# Designing a minibinder against a tail fiber assembly protein

The target is a tail fiber assembly protein from Enterobacteriaceae.

Target sequence: MDNKMLTLKNLTRYTPETYISGVIYLRDDEGNDWYESQKLFREDTWKIVYGDDGIICSCAKDVSMLYPVDMSVTEVEALPAGFDADLTWRFDGTSIVKIPQQSV

Starting binder: MIEVYARRIGKNRFVFRVRIDEESGEEVIGTAELIKRNGKRYVKLTFRIGDEESRTSQRIESDDDNEKSITVPFRFKNITYSLTLN

In silico complex, binder last:
């Protein structure tokens, strides 16, 4: 039995019908609200934030520490050895992989 | 937005601390590092409270390497902080 990891794709700004002034609201491609969806993530997973190119710019275990405007969020069981949110890693849709480094 | 001022500890490295709960005295403790990658400037933040850690890299909107002060946001438990690197 495969365990599925939660993903919210392409979180973008929107104005909900009921809102608190001054709060920036996000929803994913399926219309799921970011703040409502935070409770659906497991507490024991890492959450990674990445753009359309898959380059990972943020990670945390506490999803409320993330601010994924115009980005996607995926939870994973573990981070690869040496991982950091330093723009040298990408998510390819299944795995976190190191971006080949180019010397200038 | 709550203002936080980092202390410089190197050319591109800073430390910061902010109390997030007055009653308990709980604090966020972290570092900031300035990074240049593919001609673009970023701030990498690593911050912790207890066993919780967050790492994030964000683009610096200013392109000027001579800028004396850089301000970036970070969030913890849906509260936004303004971090100034000077």
């Amino acid at each position: 039995m495969d365990n599925k990891m939660l993903t919210l794709k392409n979180l973008t700004r929107y104005t909900p019908e009921t809102y608190i002034s001054g709060v920036i609201y996000l929803r994913d491609d399926e219309g799921n609200d970011w703040y409502e969806s935070q409770k659906l993530f497991r507490e024991d997973t890492w959450k990674i934030v990445y753009g359309d190119d898959g380059i990972i710019c943020s990670c945390a275990k506490d999803v409320s520490m993330l601010y994924p405007v115009d980005m996607s969020v995926t939870e994973v069981e573990a981070l690869p050895a040496g991982f950091d949110a330093d723009l040298t890693w990408r998510f390819d849709g299944t795995s976190i992989v190191k971006i080949p480094q180019q010397s200038v | 937005m709550i203002e936080v001022y980092a202390r410089r500890i190197g050319k591109n490295r800073f430390v910061f601390r902010v109390r997030i709960d007055e009653e308990s005295g709980e604090e966020v403790i972290g570092t900031a590092e300035l990074i240049k990658r593919n001609g673009k400037r970023y701030v990498k933040l690593t911050f912790r409270i207890g066993d919780e850690e967050s790492r994030t890299s964000q683009r610096i909107e200013s392109d000027d390497d001579n800028e004396k002060s850089i301000t970036v946001p970070f969030r913890f438990k849906n509260i936004t902080y303004s971090l100034t690197l000077n």

All structures and binding changes here are computed by a model rather than measured.

## Trial 1: R55→F

The starting binder is our first template. Its R55 pairs backbones with target C59, forms a salt bridge with target D84 and hydrogen-bonds to the backbone of target F83. Is R55→F beneficial, detrimental or neutral?

Prediction: Strongly detrimental. The model finds no convincing bound arrangement. Phenylalanine cannot supply arginine's charge or side-chain hydrogen bonds, which may explain the loss.

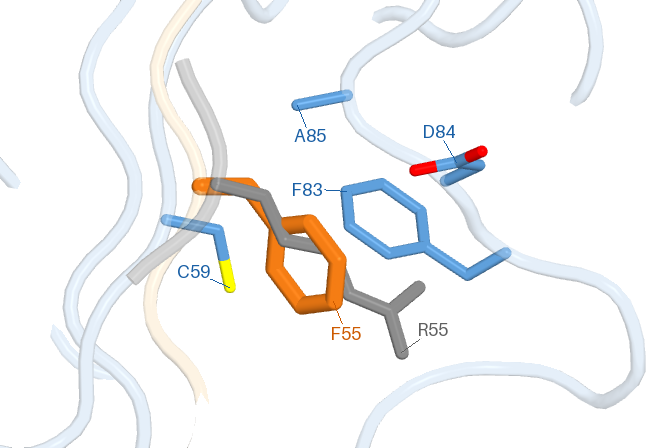
R55→F near target C59, F83 and D84, with the old side chain gray, the new one orange and target residues blue. Each close-up shows one of several predicted models, with close polar atoms joined by dashes; a bond that most other predictions lack is treated as absent in the text.

## Trial 2: R75→M

Binder R75 rests against target Y67. Does R75→M damage the interface?

Prediction: No, binding likely benefits. Methionine touches target L66 as well as Y67, and binder I49 reaches target M65. An uncharged side chain may suit this largely hydrophobic patch better. This variant becomes the template.

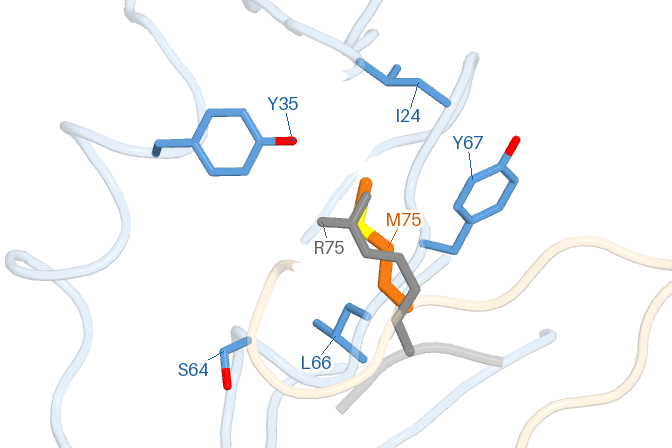
R75→M near target Y35, L66 and Y67.

## Trial 3: Y42→N

Binder Y42 lies against target L87. How does Y42→N fare against the template?

Prediction: It fares worse. Asparagine still touches L87, but a small polar amide probably covers leucine less well than a ring does. We keep tyrosine.

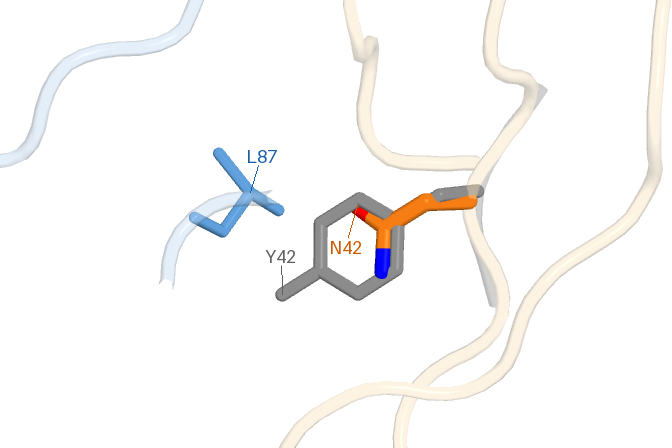
Y42→N beside target L87.

## Trial 4: P73→A

Binder P73 contacts target Y67. Which label fits P73→A: beneficial, detrimental or neutral?

Prediction: Neutral. Alanine keeps that contact while neighboring ones reshuffle, so the proline ring seems dispensable. The template is unchanged.

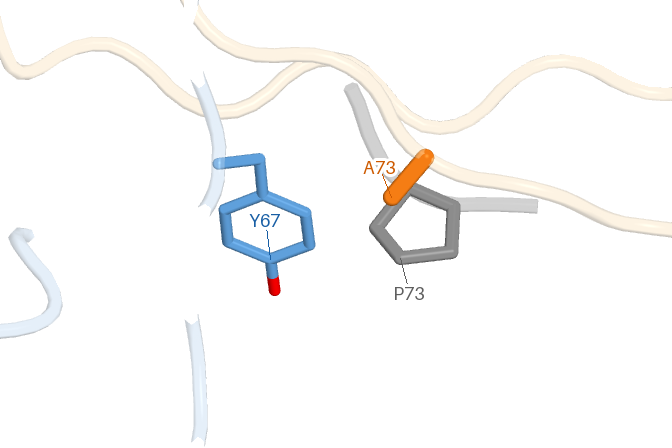
P73→A beside target Y67.

## Trial 5: E53→G

Binder E53 only grazes target W46, C59 and A60. Would E53→G harm the interface?

Prediction: Yes, binding likely suffers. Glycine remains marginal to the interface, and binder F47 loses target M65. Direct contacts explain little, but glycine's flexibility may loosen the strand that pairs with the target. Glutamate stays.

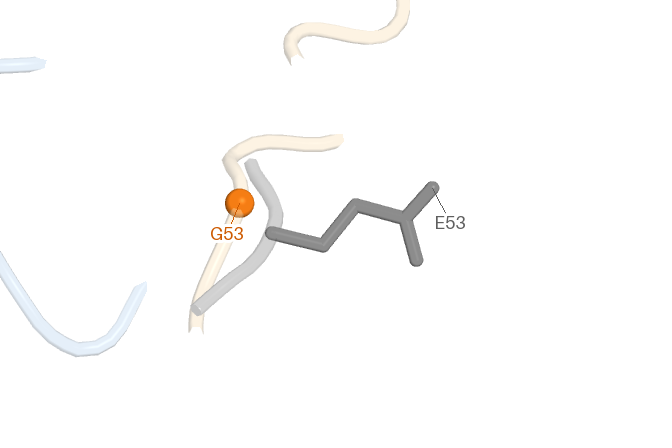
E53→G, with no target residue near enough to draw.

## Trial 6: S54→D

Binder S54 sits against target M65. How does S54→D compare with the template?

Prediction: It does worse. Aspartate touches target A60 instead of M65. A larger, charged group may fit poorly between the methionine and the acidic target D62. We retain serine.

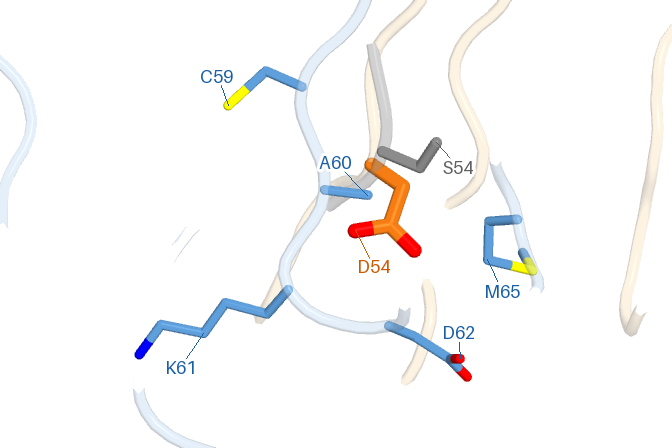
S54→D near target A60, D62 and M65.

## Trial 7: K44→E

Binder K44 forms a salt bridge with target D84. Is K44→E helpful, harmful or neutral?

Prediction: Very harmful. The bridge disappears, glutamate merely brushes target D86, and binder R55 loses its backbone pairing with target C59. Repulsion from the aspartates probably unsettles the adjoining strand. Lysine stays.

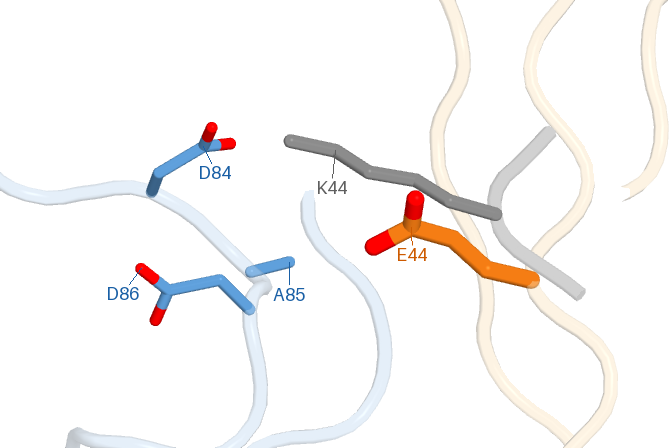
K44→E near target D84, A85 and D86.

## Trial 8: S57→T

Binder S57 pairs backbones with target C57, hydrogen-bonds to the backbone of target A85 and touches target L87. Does S57→T weaken the interface?

Prediction: No, it likely strengthens binding. Threonine preserves all of these contacts, and binder S54 gains a hydrogen bond to the backbone of target M65. Threonine's branched shape favors strands and may steady the pairing without giving up the hydroxyl. The mutation joins the template.

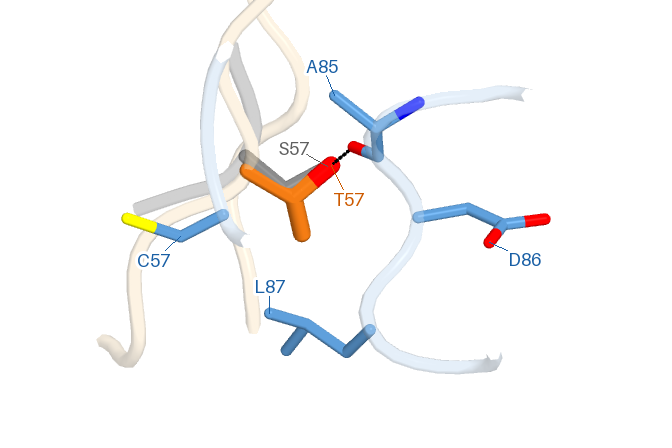
S57→T near target C57, A85 and L87.

## Trial 9: M75→Q

In this template, binder M75 lies against target Y35 and Y67. How does M75→Q fare?

Prediction: About equally. Glutamine touches both rings and adds a hydrogen bond to Y35, with no net benefit. The site apparently tolerates an uncharged polar group. Methionine remains.

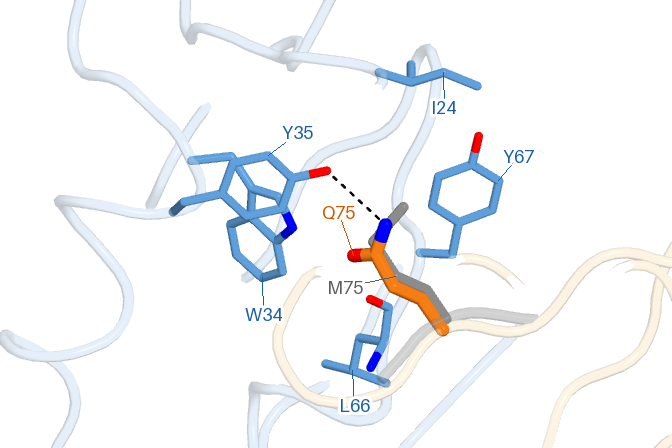
M75→Q near target Y35, L66 and Y67.

## Trial 10: F47→V

Binder F47 presses against target M65. Would you call F47→V beneficial, detrimental or neutral?

Prediction: Detrimental. Valine still reaches M65, but binder E52 loses its contact with that residue and binder S54 its hydrogen bond. The larger ring probably seats the methionine better, so we keep it.

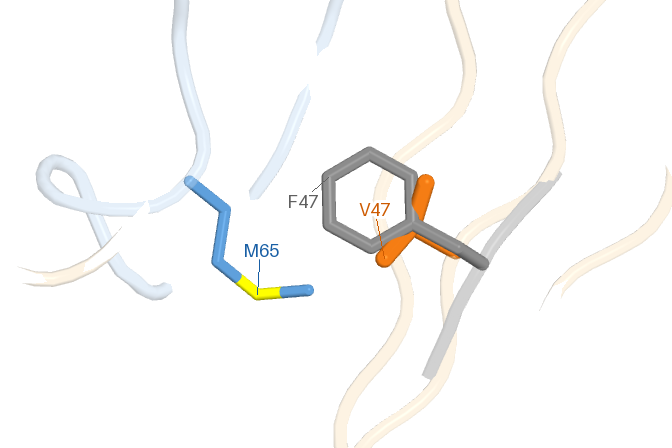
F47→V beside target M65.

## Trial 11: F76→L

Binder F76 also contacts target M65. Does F76→L hurt the interface?

Prediction: Yes, binding likely declines. Leucine keeps the contact, but binder S54 loses its hydrogen bond to M65 and binder M75 leaves target Y35, while other contacts form. Leucine's shape may fit awkwardly here. The template stands.

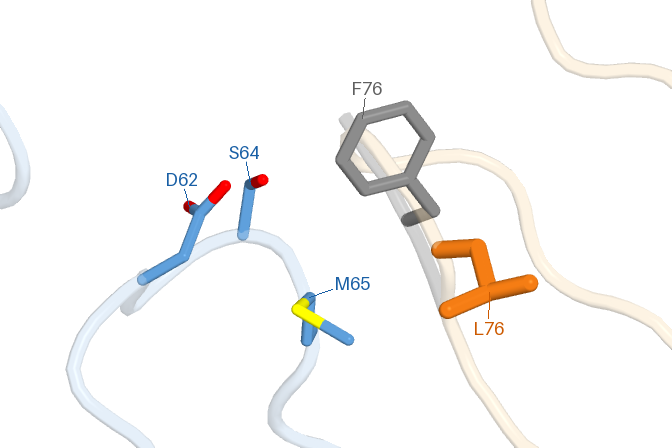
F76→L near target D62, S64 and M65.

## Trial 12: F76→A

We start again from binder F76 resting on target M65. How does F76→A compare with the template?

Prediction: It fares better. Alanine scarcely touches target S64 and M65, but binder N78 now pairs backbones with S64 and hydrogen-bonds to target Q38. Alanine may let the neighboring loop settle against the target, whereas leucine is still too bulky to allow that pairing. We carry F76→A forward.

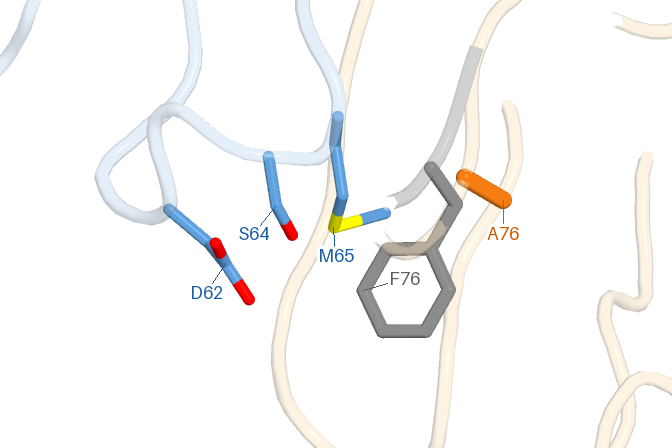
F76→A near target D62, S64 and M65.

## Trial 13: Y42→F

Binder Y42 still covers target L87. Is Y42→F beneficial, detrimental or neutral?

Prediction: Neutral. Phenylalanine makes the same contact. Together with the asparagine result, this suggests that the ring matters and the hydroxyl does not. Tyrosine stays in the template.

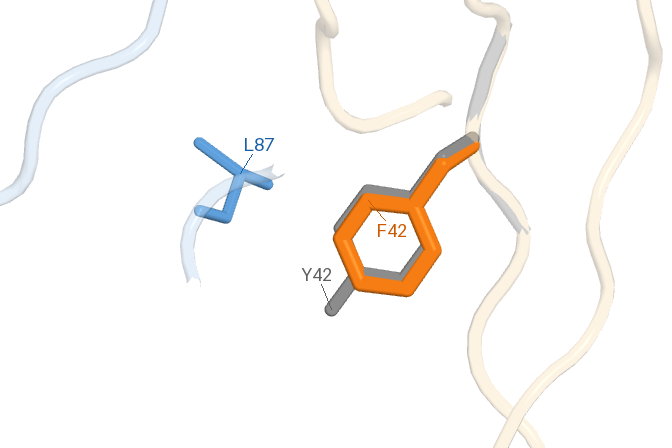
Y42→F beside target L87.

## Trial 14: M75→S

Binder M75 now contacts target L66 and Y67. Would M75→S damage the interface?

Prediction: No, binding likely holds, although serine only skims target S64 through Y67. Since methionine, glutamine and serine all serve, the earlier gain may owe more to removing arginine than to adding hydrophobic contact. We keep methionine.

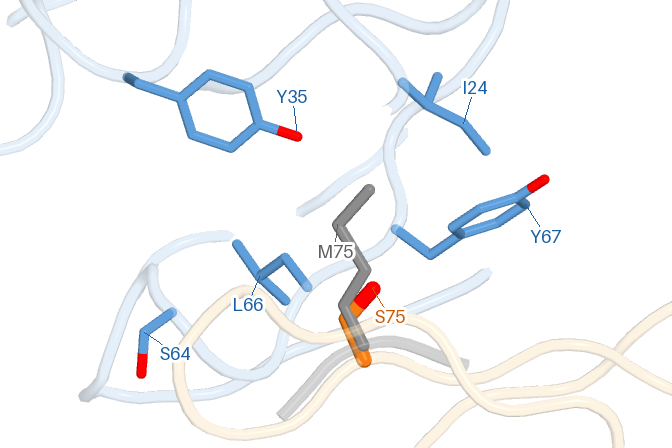
M75→S near target S64, L66 and Y67.

## Trial 15: R55→Y

Binder R55 pairs backbones with target C59 and bridges to target D84. How does R55→Y fare?

Prediction: Far worse. Tyrosine keeps the pairing and lies against C59, but the salt bridge is gone and binder S54 loses target M65. As with phenylalanine, a ring seems unable to replace the positive charge. Arginine stays.

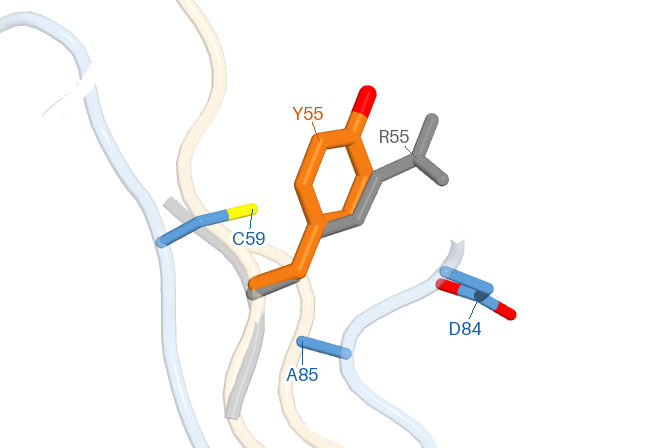
R55→Y near target C59, D84 and A85.

## Trial 16: S54→W

Binder S54 touches target M65 and hydrogen-bonds to its backbone. Which label suits S54→W: beneficial, detrimental or neutral?

Prediction: Severely detrimental. Tryptophan contacts target A60 and M65, but the hydrogen bond vanishes, as does the pairing of binder R55 with target C59. Its bulk probably pries the strands apart, and like aspartate it may be too large here. Serine remains.

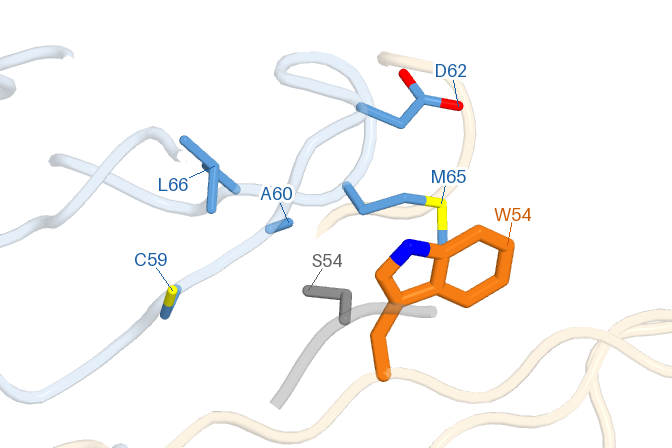
S54→W near target C59, A60 and M65.

## Trial 17: R37→H

Binder R37 hydrogen-bonds to the backbone of target D86. Does R37→H impair the interface?

Prediction: No, binding likely stays about the same. Histidine gives up that bond and rests against target L87, apparently an even trade. The template is unchanged.

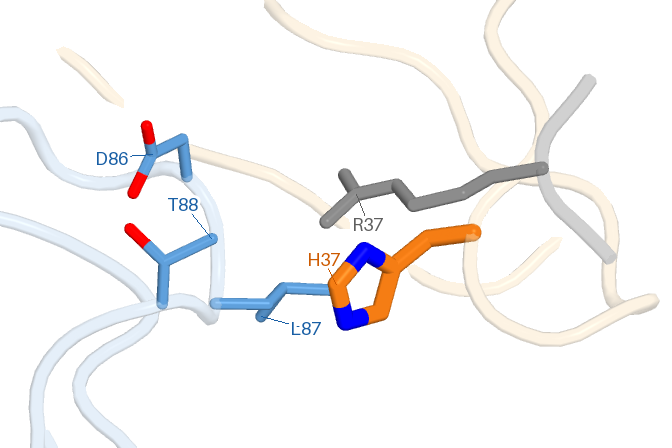
R37→H near target D86, L87 and T88.

## What this target wants from a binder

The best design carries R75→M, S57→T and F76→A. Its interface is modelled with confidence, and it is predicted to bind far better than the starting binder.

Final binder: MIEVYARRIGKNRFVFRVRIDEESGEEVIGTAELIKRNGKRYVKLTFRIGDEESRTTQRIESDDDNEKSITVPFMAKNITYSLTLN

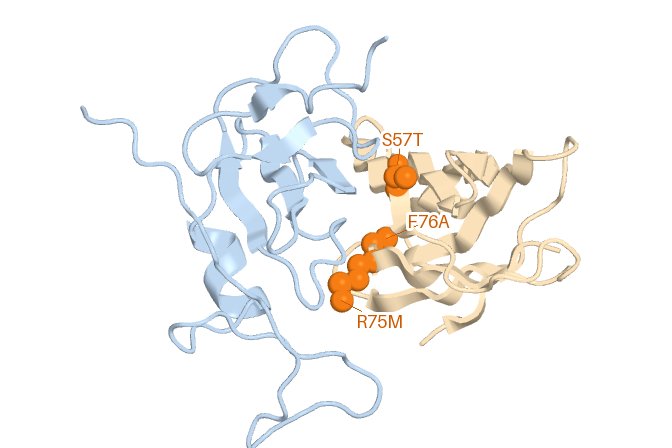
The final complex, with the target pale blue, the binder pale orange and side chains that differ from the start as orange spheres.

The predictions favor a binder strand, residues 55 to 57, paired with target C57 through C59, with threonine preferred over serine at binder position 57. They also favor positive charges at binder positions 44 and 55, facing target D84. An acid at 44 or an aromatic ring at 55 is especially costly.

Around target M65, the model prefers a large ring at binder position 47, a small serine at 54 and alanine at 76, which appears to let the following loop pair with target S64. Target L87 is best covered by an aromatic residue at binder position 42. Near target Y67, binder position 75 accepts several uncharged side chains, and positions 37 and 73 also tolerate the changes tried.

The predictions argue against glycine at binder position 53, aspartate or tryptophan at 54, arginine at 75 and leucine at 76. Above all, they favor side chains that preserve the backbone pairing and the salt bridges beside it.